Nanobody edits against a bacterial acylphosphatase

Target, bacterial acylphosphatase: MADREAHVIVSGRVQGVWFRASTKEAADRVGARGWVRNLPDGRVEALIQGSEEQVRAVIDFMKVGPPGARVEDIQVVWKEPDQVYDSFSITYA

Starting binder, a 117-residue nanobody (VHH): QVQLVESGGGLVQAGGSLRLSCAASGIILSKVINAWYRQDPGKQRALVARILPSGYITYDDSVKGRFTISRDNAKNTVHLQMNSLKPEDTAVYYCNALPLRLLRDYWGQGTQVTVSS

Folding the sequences together gives this model.
């Protein structure tokens, strides 16, 4: 199975609303790997690895986010993986 | 309101086959993540097979090539075909449905699979 990788940045009301925790739960449940973190400027950043279908499922979740979130913009860049992750983690830089 | 009902478990000889079925009401299985989990005594439930709404399927390595998950959208059912059964496959098997947008699991009550040597 060919792994795909997406770099995702979401903007809006996305910090302090359980966004990272919910994204990790979604990623774990679809079987995707990678990480998610808060950025100092108030955005949330993720790197998502898996099949195209797994990665798209996590991206689709992030377009809406958890109930307390309001996602105003999402940026997605697809790229070739250069590092393999074996789990999905909340990180801090 | 959401109900998942497993069937098809039982006692089978090693090398045999079983087909597990999960009938759903109150939820549309084609729109959610479906999975089969197993539970050994004293352990947490472990993923056996998963099918995404897209149709993408993942298997635990120990069952790959022997088990097949499938979904019948018209009947709103999900199945696990279990071939070449081994005594190690003995466990309670649970149907799971997860609408990813809500992150709220629904579980069946489980069906026992016992594989004799």
């Amino acid at each position: 199975m060919a792994d795909r990788e997406a770099h995702v940045i979401v903007s809006g009301r996305v910090q302090g609303v359980w966004f990272r925790a919910s994204t990790k739960e979604a990623a774990d449940r679809v079987g995707a790997r990678g990480w998610v973190r808060n950025l100092p400027d108030g955005r949330v950043e993720a790197l998502i690895q898996g099949s195209e279908e797994q990665v798209r499922a996590v991206i689709d979740f992030m377009k809406v986010g958890p109930p307390g979130a309001r996602v105003e913009d999402i940026q997605v860049v697809w790229k070739e993986p250069d590092q393999v992750y074996d789990s999905f983690s909340i990180t801090y830089a | 309101q959401v109900q998942l009902v497993e069937s098809g478990g039982g006692l089978v000889q090693a090398g045999g086959s079983l087909r597990l079925s999960c009938a759903a009401s109150g939820i549309i299985l084609s729109k959610v993540i479906n999975a089969w989990y197993r539970q050994d005594p004293g352990k947490q439930r472990a993923l056996v097979a998963r099918i995404l709404p897209s149709g993408y399927i993942t298997y635990d390595d120990s069952v790959k090539g022997r088990f097949t998950i499938s979904r019948d959208n018209a009947k709103n059912t999900v199945h696990l075909q279990m071939n070449s059964l081994k005594p190690e496959d003995t466990a309670v098997y649970y149907c799971n449905a997860l609408p990813l947008r809500l992150l709220r699991d629904y579980w069946g009550q489980g069906t026992q699979v016992t594989v004799s040597s």

The site on the target was mostly helical. It comprised S22, E25, A26, D28, R29, V30, E53, Q54, A57, F61 and V64 in helices, and G31 and S51 in loops. The nanobody met it with I33 from CDR1, with R50, L52, S54 and Y56 from CDR2, and with L98, L100, L103 and D105 from CDR3. Numbering is sequential along each chain and follows no antibody scheme.

Every structure and effect described here came from computational prediction, not from measurement. Each trial edited the nanobody and was compared with the parent sequence, meaning the best design up to that point.

Trial 1. L103A shortened a CDR3 leucine that lay against the target's S22, E25, A26 and F61. The edit was predicted to destabilize the complex severely and was dropped. The variant could not be placed reliably on the target. Leucine had bridged two helical stretches, and a lone methyl group was probably too short to cover the surface between them.

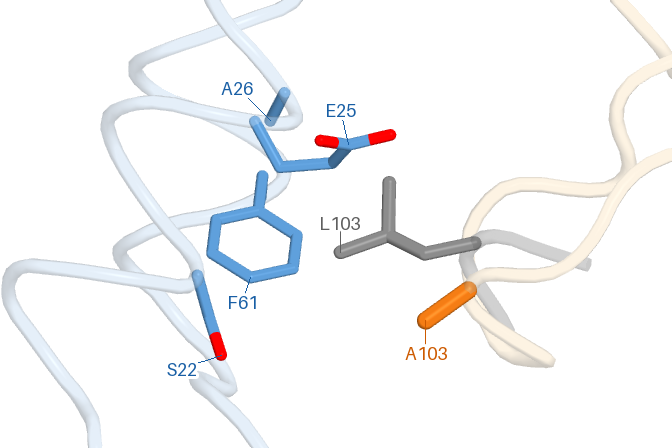
L103A laid onto the parent's pose beside target S22, E25, A26 and F61, with the old side chain in gray, the new one in orange and target residues in blue. Here and below, any dashes link polar atoms that lie close in one sampled model; a bond that most other predictions lack is treated as absent in the text.

Trial 2. S54R replaced a CDR2 serine that rested against the target's E53. This was predicted to be highly advantageous, and the variant became the parent sequence. R54 stayed against E53, and the backbones of binder residues R54, G55 and Y56 now hydrogen-bonded to it. No salt bridge appeared, so the gain may have come from the loop settling around the glutamate, perhaps helped by the nearby positive charge.

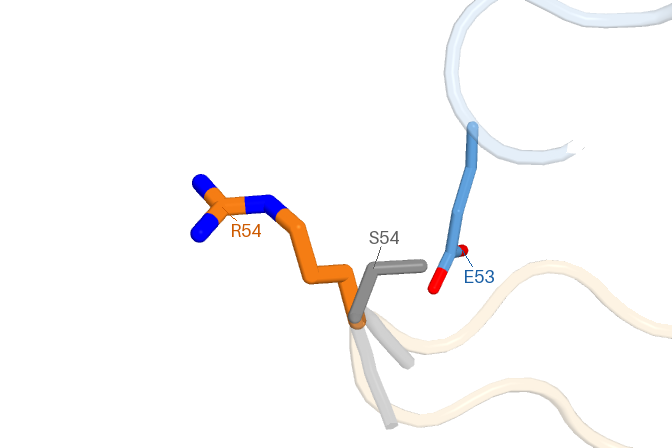
S54R shown with target E53.

Trial 3. R50N and R54H exchanged two CDR2 arginines. R50 had touched the target's R29 and V30 and hydrogen-bonded to their backbone, while R54 had contacted E53. The pair was predicted to be very damaging and was not kept. No dependable binding geometry emerged. Asparagine may have been too short to reach the target backbone, and histidine is mostly uncharged, but the two effects could not be separated.

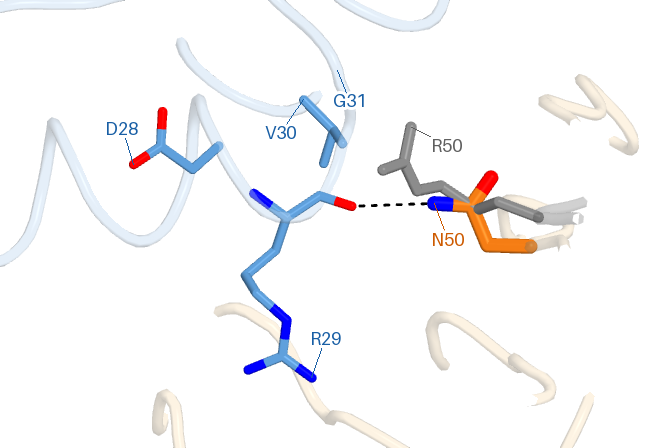
R50N shown with target D28, R29, V30 and G31.

Trial 4. L52M and Y56A were made together in CDR2. L52 had sat against the target's V30, E53 and Q54, and Y56 had covered S51, E53 and Q54. Strong destabilization was predicted, so the parent sequence stood. M52 still reached V30 and E53, and A56 kept its contact and backbone hydrogen bond with E53. Neither touched Q54, and the S51 contact was gone. The reduced coverage was a plausible cause, though neither edit was tested alone.

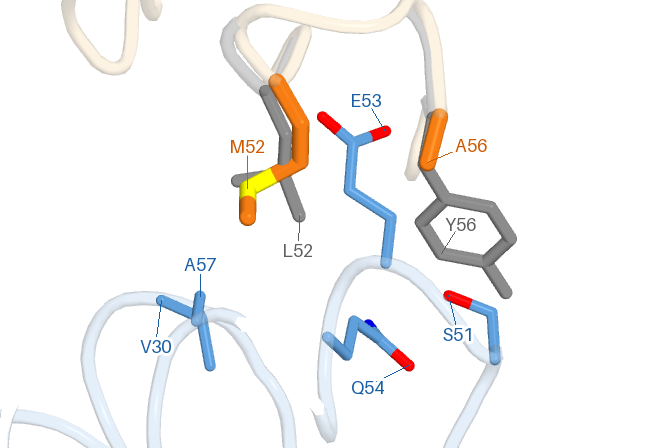
L52M and Y56A shown with target V30, S51, E53, Q54 and A57.

Trial 5. L52K put a positive charge in place of the CDR2 leucine that touched the target's V30, E53 and Q54. The edit was predicted to destabilize the complex greatly and was discarded. The nanobody's position became uncertain. Although E53 offered an opposite charge nearby, the position also faced the nonpolar V30, where shielding an amino group from water would probably be costly.

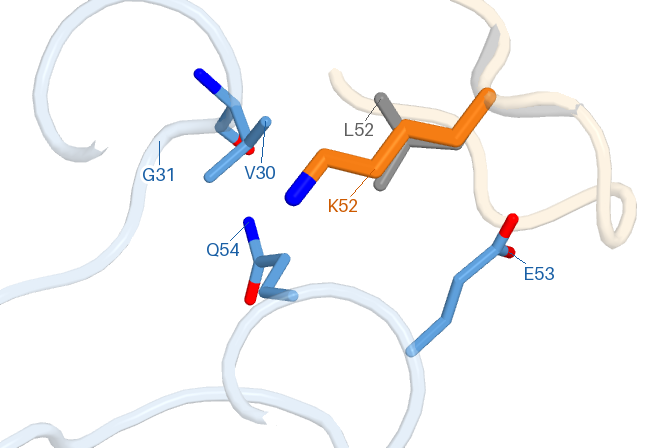
L52K laid onto the parent's pose beside target V30, G31, E53 and Q54.

Trial 6. L98F and R104K both changed CDR3. L98 had leaned on the target's R29, whereas R104 had no consistent target contact. Together they were predicted to stabilize the complex, and both entered the parent sequence. F98 lay against R29, and K104 remained off the target. The binder's I33 regained a contact with R29, while its R101 drew back from V64. An aromatic ring can stack well on arginine, which made F98 the likelier contributor, but no variant isolated it.

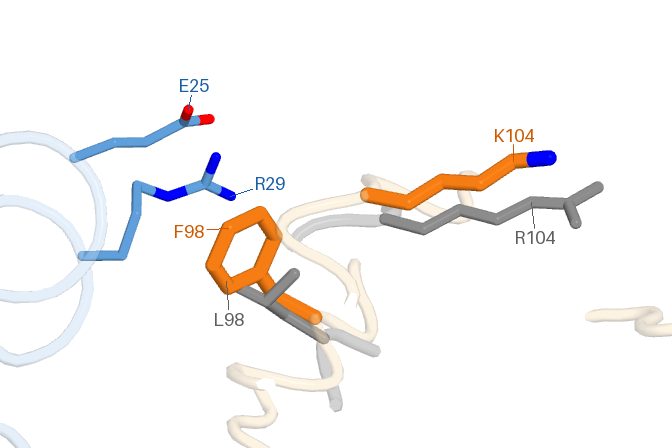
L98F and R104K shown with target E25 and R29.

Trial 7. I33K and F98Y altered two residues flanking the target's R29. I33, in CDR1, had touched both R29 and V30, and F98 had touched R29. The combination was predicted to do heavy damage and was set aside. It yielded no trustworthy model of the complex. Lysine could have been repelled by R29 and poorly suited to V30, although the tyrosine hydroxyl may also have interfered.

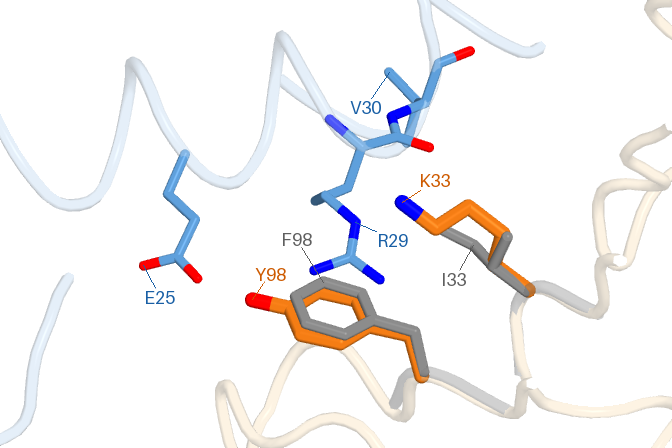
I33K and F98Y laid onto the parent's pose beside target E25, R29 and V30.

Trial 8. F98R swapped the CDR3 ring beside the target's R29 for an arginine. It was predicted to be severely damaging, and F98 was retained. The binding arrangement was left unresolved. The likely problem was that a positive group now faced another positive group where a neutral surface had been.

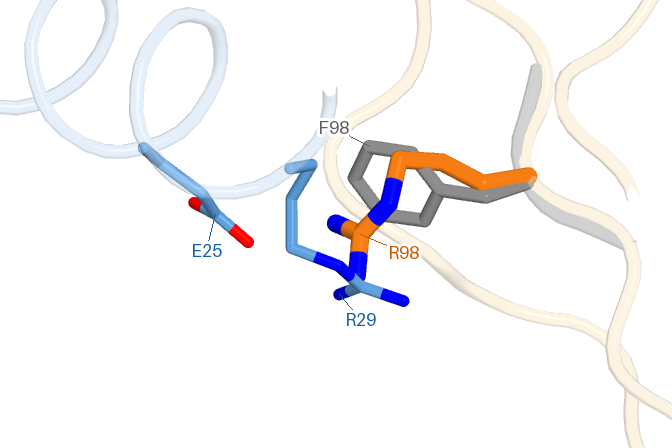
F98R laid onto the parent's pose beside target E25 and R29.

Trial 9. I33V and Y56S made two side chains smaller. I33 had contacted the target's R29 and V30, and Y56 had spanned S51, E53 and Q54. The pair was predicted to be tolerated but brought no clear gain, so it was not carried forward. V33 only grazed R29 and V30, and the binder's L100 lost A57. S56 gave up S51 and Q54 but kept the backbone hydrogen bond to E53 and added another to the same residue. That polar contact may have offset the missing ring.

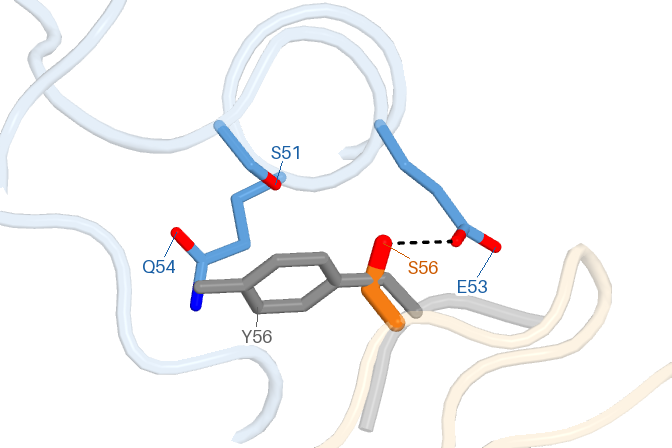
Y56S shown with target S51, E53 and Q54.

Trial 10. I33V, at the contact with the target's R29 and V30, was next paired with T58N, at a CDR2 threonine that only brushed Q54. Predicted stability was essentially unchanged, and the parent sequence stayed. V33 and N58 made only marginal contacts. The binder's R50 lost its hydrogen bond to the V30 backbone, and L100 again left A57. These contacts appeared to be dispensable while the rest of the interface held.

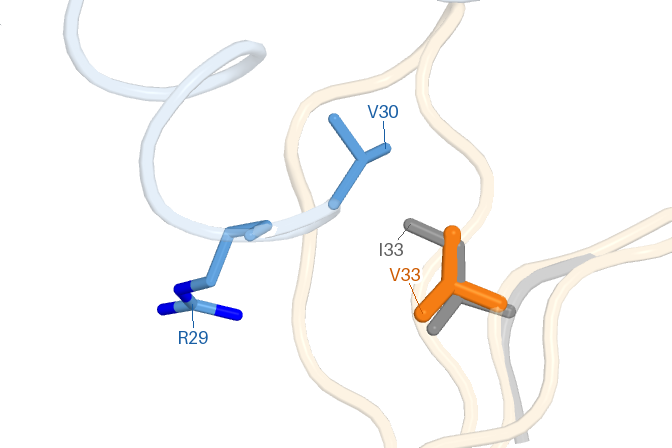
I33V shown with target R29 and V30.

Trial 11. R101W and L103V were combined in CDR3. R101 had just skimmed the target's V64, while L103 had covered S22, E25, A26 and F61. A large loss of stability was predicted, and neither edit was adopted. W101 found no lasting contact, and V103 reached only E25 and F61. The binder's L100 now touched F61, and its D105 came close to the like-charged E25. The shorter valine may have let the loop shift unfavorably, though tryptophan could have shared the blame.

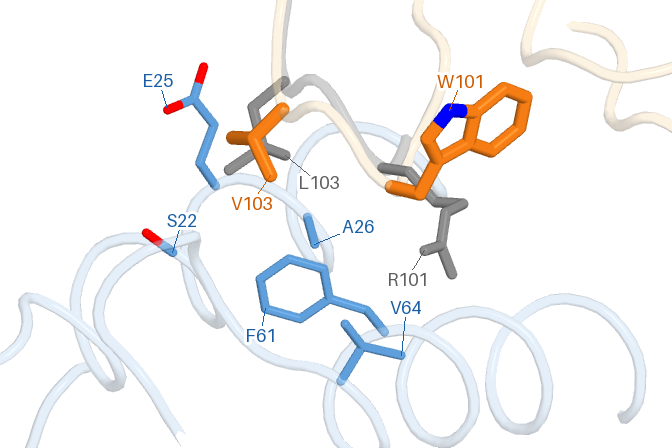
R101W and L103V shown with target S22, E25, A26, F61 and V64.

Trial 12. L103M offered an unbranched, flexible side chain in place of the leucine against the target's S22, E25, A26 and F61. The edit was predicted to be damaging, though less so than alanine had been against its own parent, and was dropped. M103 held E25, A26 and F61 but missed S22, and the binder's L100 lost V30. Leucine's branched shape seemed to matter along with its nonpolar character.

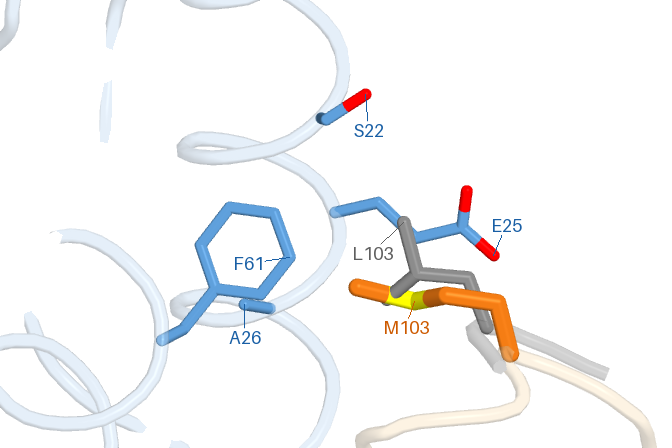
L103M shown with target S22, E25, A26 and F61.

Trial 13. L100F enlarged the CDR3 leucine nestled among the target's A26, V30 and A57. This was predicted to destabilize the complex sharply, so leucine stayed. F100 kept those contacts and also reached F61, so the contacts alone did not explain the result. The rigid ring may have fitted poorly into a hollow that suited leucine.

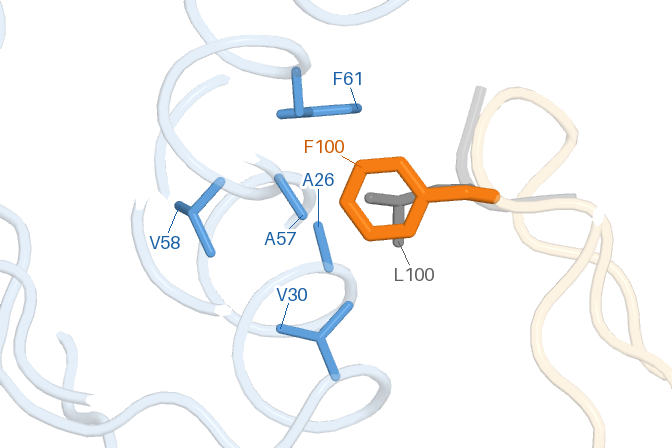
L100F shown with target A26, V30, A57, V58 and F61.

Trial 14. L52E placed a negative charge at the CDR2 position touching the target's V30, E53 and Q54. The edit was predicted to be highly damaging and was discarded. The model settled on no reliable placement. Repulsion from E53 may have contributed, but lysine had also fared badly here, suggesting that a charge of either sign was unwelcome beside V30.

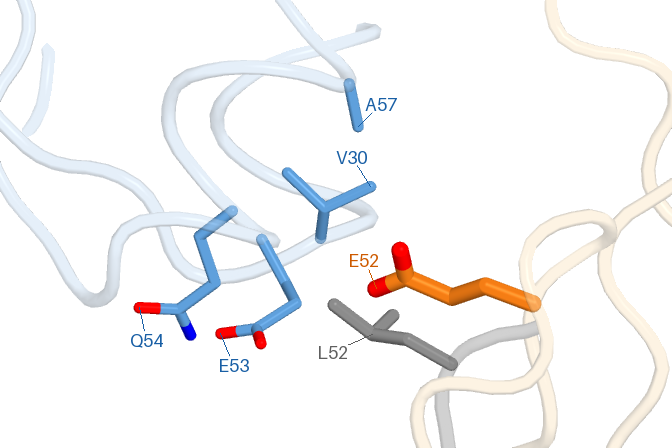
L52E shown with target V30, E53, Q54 and A57.

Trial 15. N96G removed a side chain at the base of CDR3 that made only glancing contact with the target's R29. The complex was predicted to be much less stable, and N96 was kept. G96 had no persistent target contact, while the binder's R101 returned to V64. Such small contact changes did not account for the effect. Asparagine may have supported the loop's shape, which flexible glycine could have loosened.

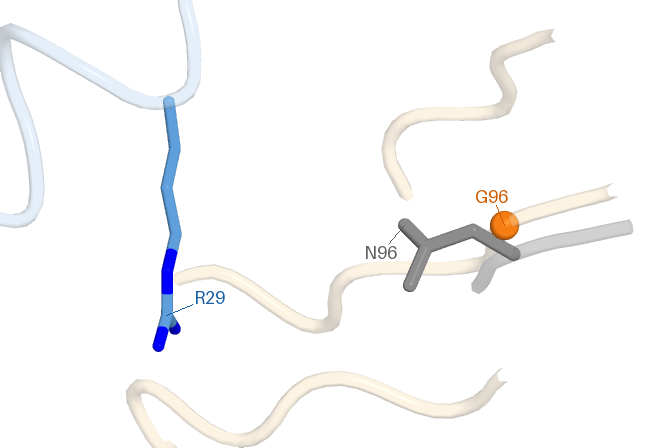
N96G shown with target R29.

Trial 16. R54F and D105L replaced two charged residues with nonpolar ones. R54, in CDR2, had lain against the target's E53 with a backbone hydrogen bond, and D105, in CDR3, had formed a salt bridge with R29. The pair was predicted to destabilize the complex profoundly and was not retained. No credible docked structure resulted. Leucine could not form the salt bridge and phenylalanine offered E53 no opposite charge, so either edit or both could have been responsible.

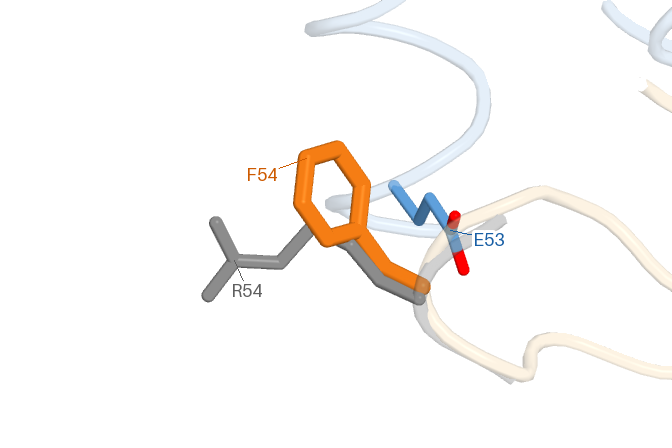
R54F laid onto the parent's pose beside target E53.

Trial 17. L101 was introduced by the edit R101L, replacing a CDR3 arginine that scarcely reached the target's V64. It was predicted to be tolerated, with no real change, and the parent sequence stood. L101 rested against F61. This nonpolar contact probably lay too near the edge of the interface to add much.

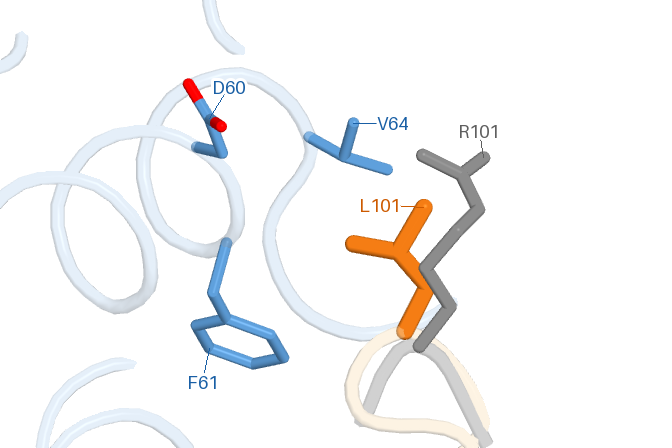
R101L shown with target D60, F61 and V64.

Trial 18. F98W enlarged the CDR3 ring lying against the target's R29. It was predicted to be strongly damaging and was dropped. W98 touched A26 as well as R29, but other binder residues lost contacts: I33 with R29, L52 with V30 and L100 with A26. The bulkier ring appeared to gain its extra contact by displacing its neighbors.

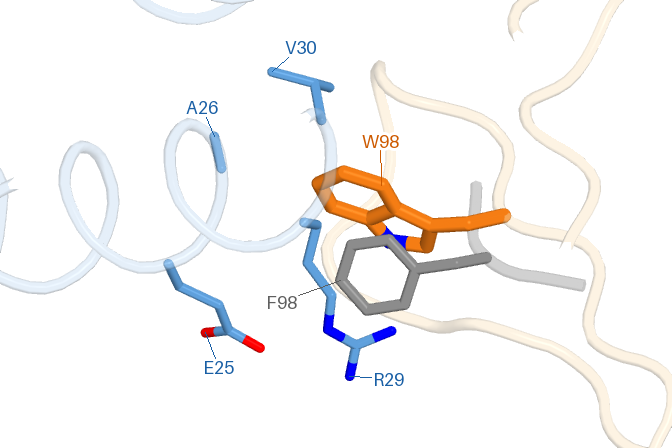
F98W shown with target E25, A26, R29 and V30.

The best design overall came from trial 6 and carried S54R, L98F and R104K. It was predicted to form a much more stable complex than the starting nanobody, with a confidently modelled interface.

Final sequence: QVQLVESGGGLVQAGGSLRLSCAASGIILSKVINAWYRQDPGKQRALVARILPRGYITYDDSVKGRFTISRDNAKNTVHLQMNSLKPEDTAVYYCNAFPLRLLKDYWGQGTQVTVSS

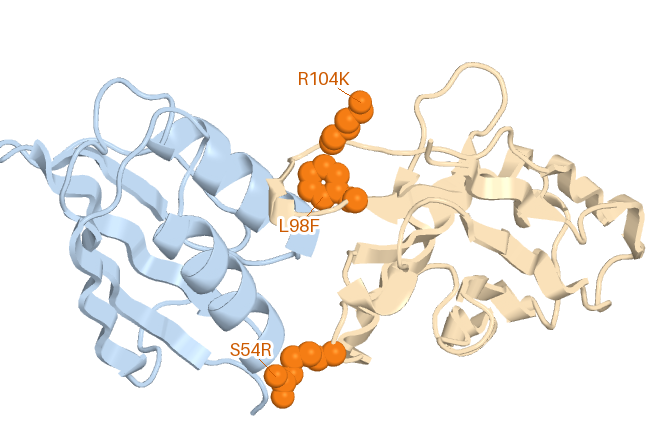
The whole final complex, with the target in pale blue, the binder in pale orange and side chains that differ from the start as orange spheres.

For this target, the predictions favored nonpolar side chains of closely matched size over the helical surface. Leucine was preferred at binder position 103 against S22, E25, A26 and F61, at 100 against A26, V30 and A57, and at 52 beside V30. Around the target's R29, the favored design had phenylalanine at 98, a salt bridge from D105 and backbone hydrogen bonds from R50, although the value of each was not isolated. N96 was worth keeping despite its slight contact. At the target's E53, the predictions favored arginine at 54, with the backbone of binder residues 54 to 56 supplying hydrogen bonds.

There was more latitude at the margins, where leucine at 101 was tolerated, as was valine at 33 paired with serine at 56 or asparagine at 58. The predictions argued against either charge at 52, a positive charge at 98, alanine or methionine at 103 and glycine at 96. They also disfavored phenylalanine at 100 and tryptophan at 98, where a larger ring touched more of the target yet lowered the predicted stability.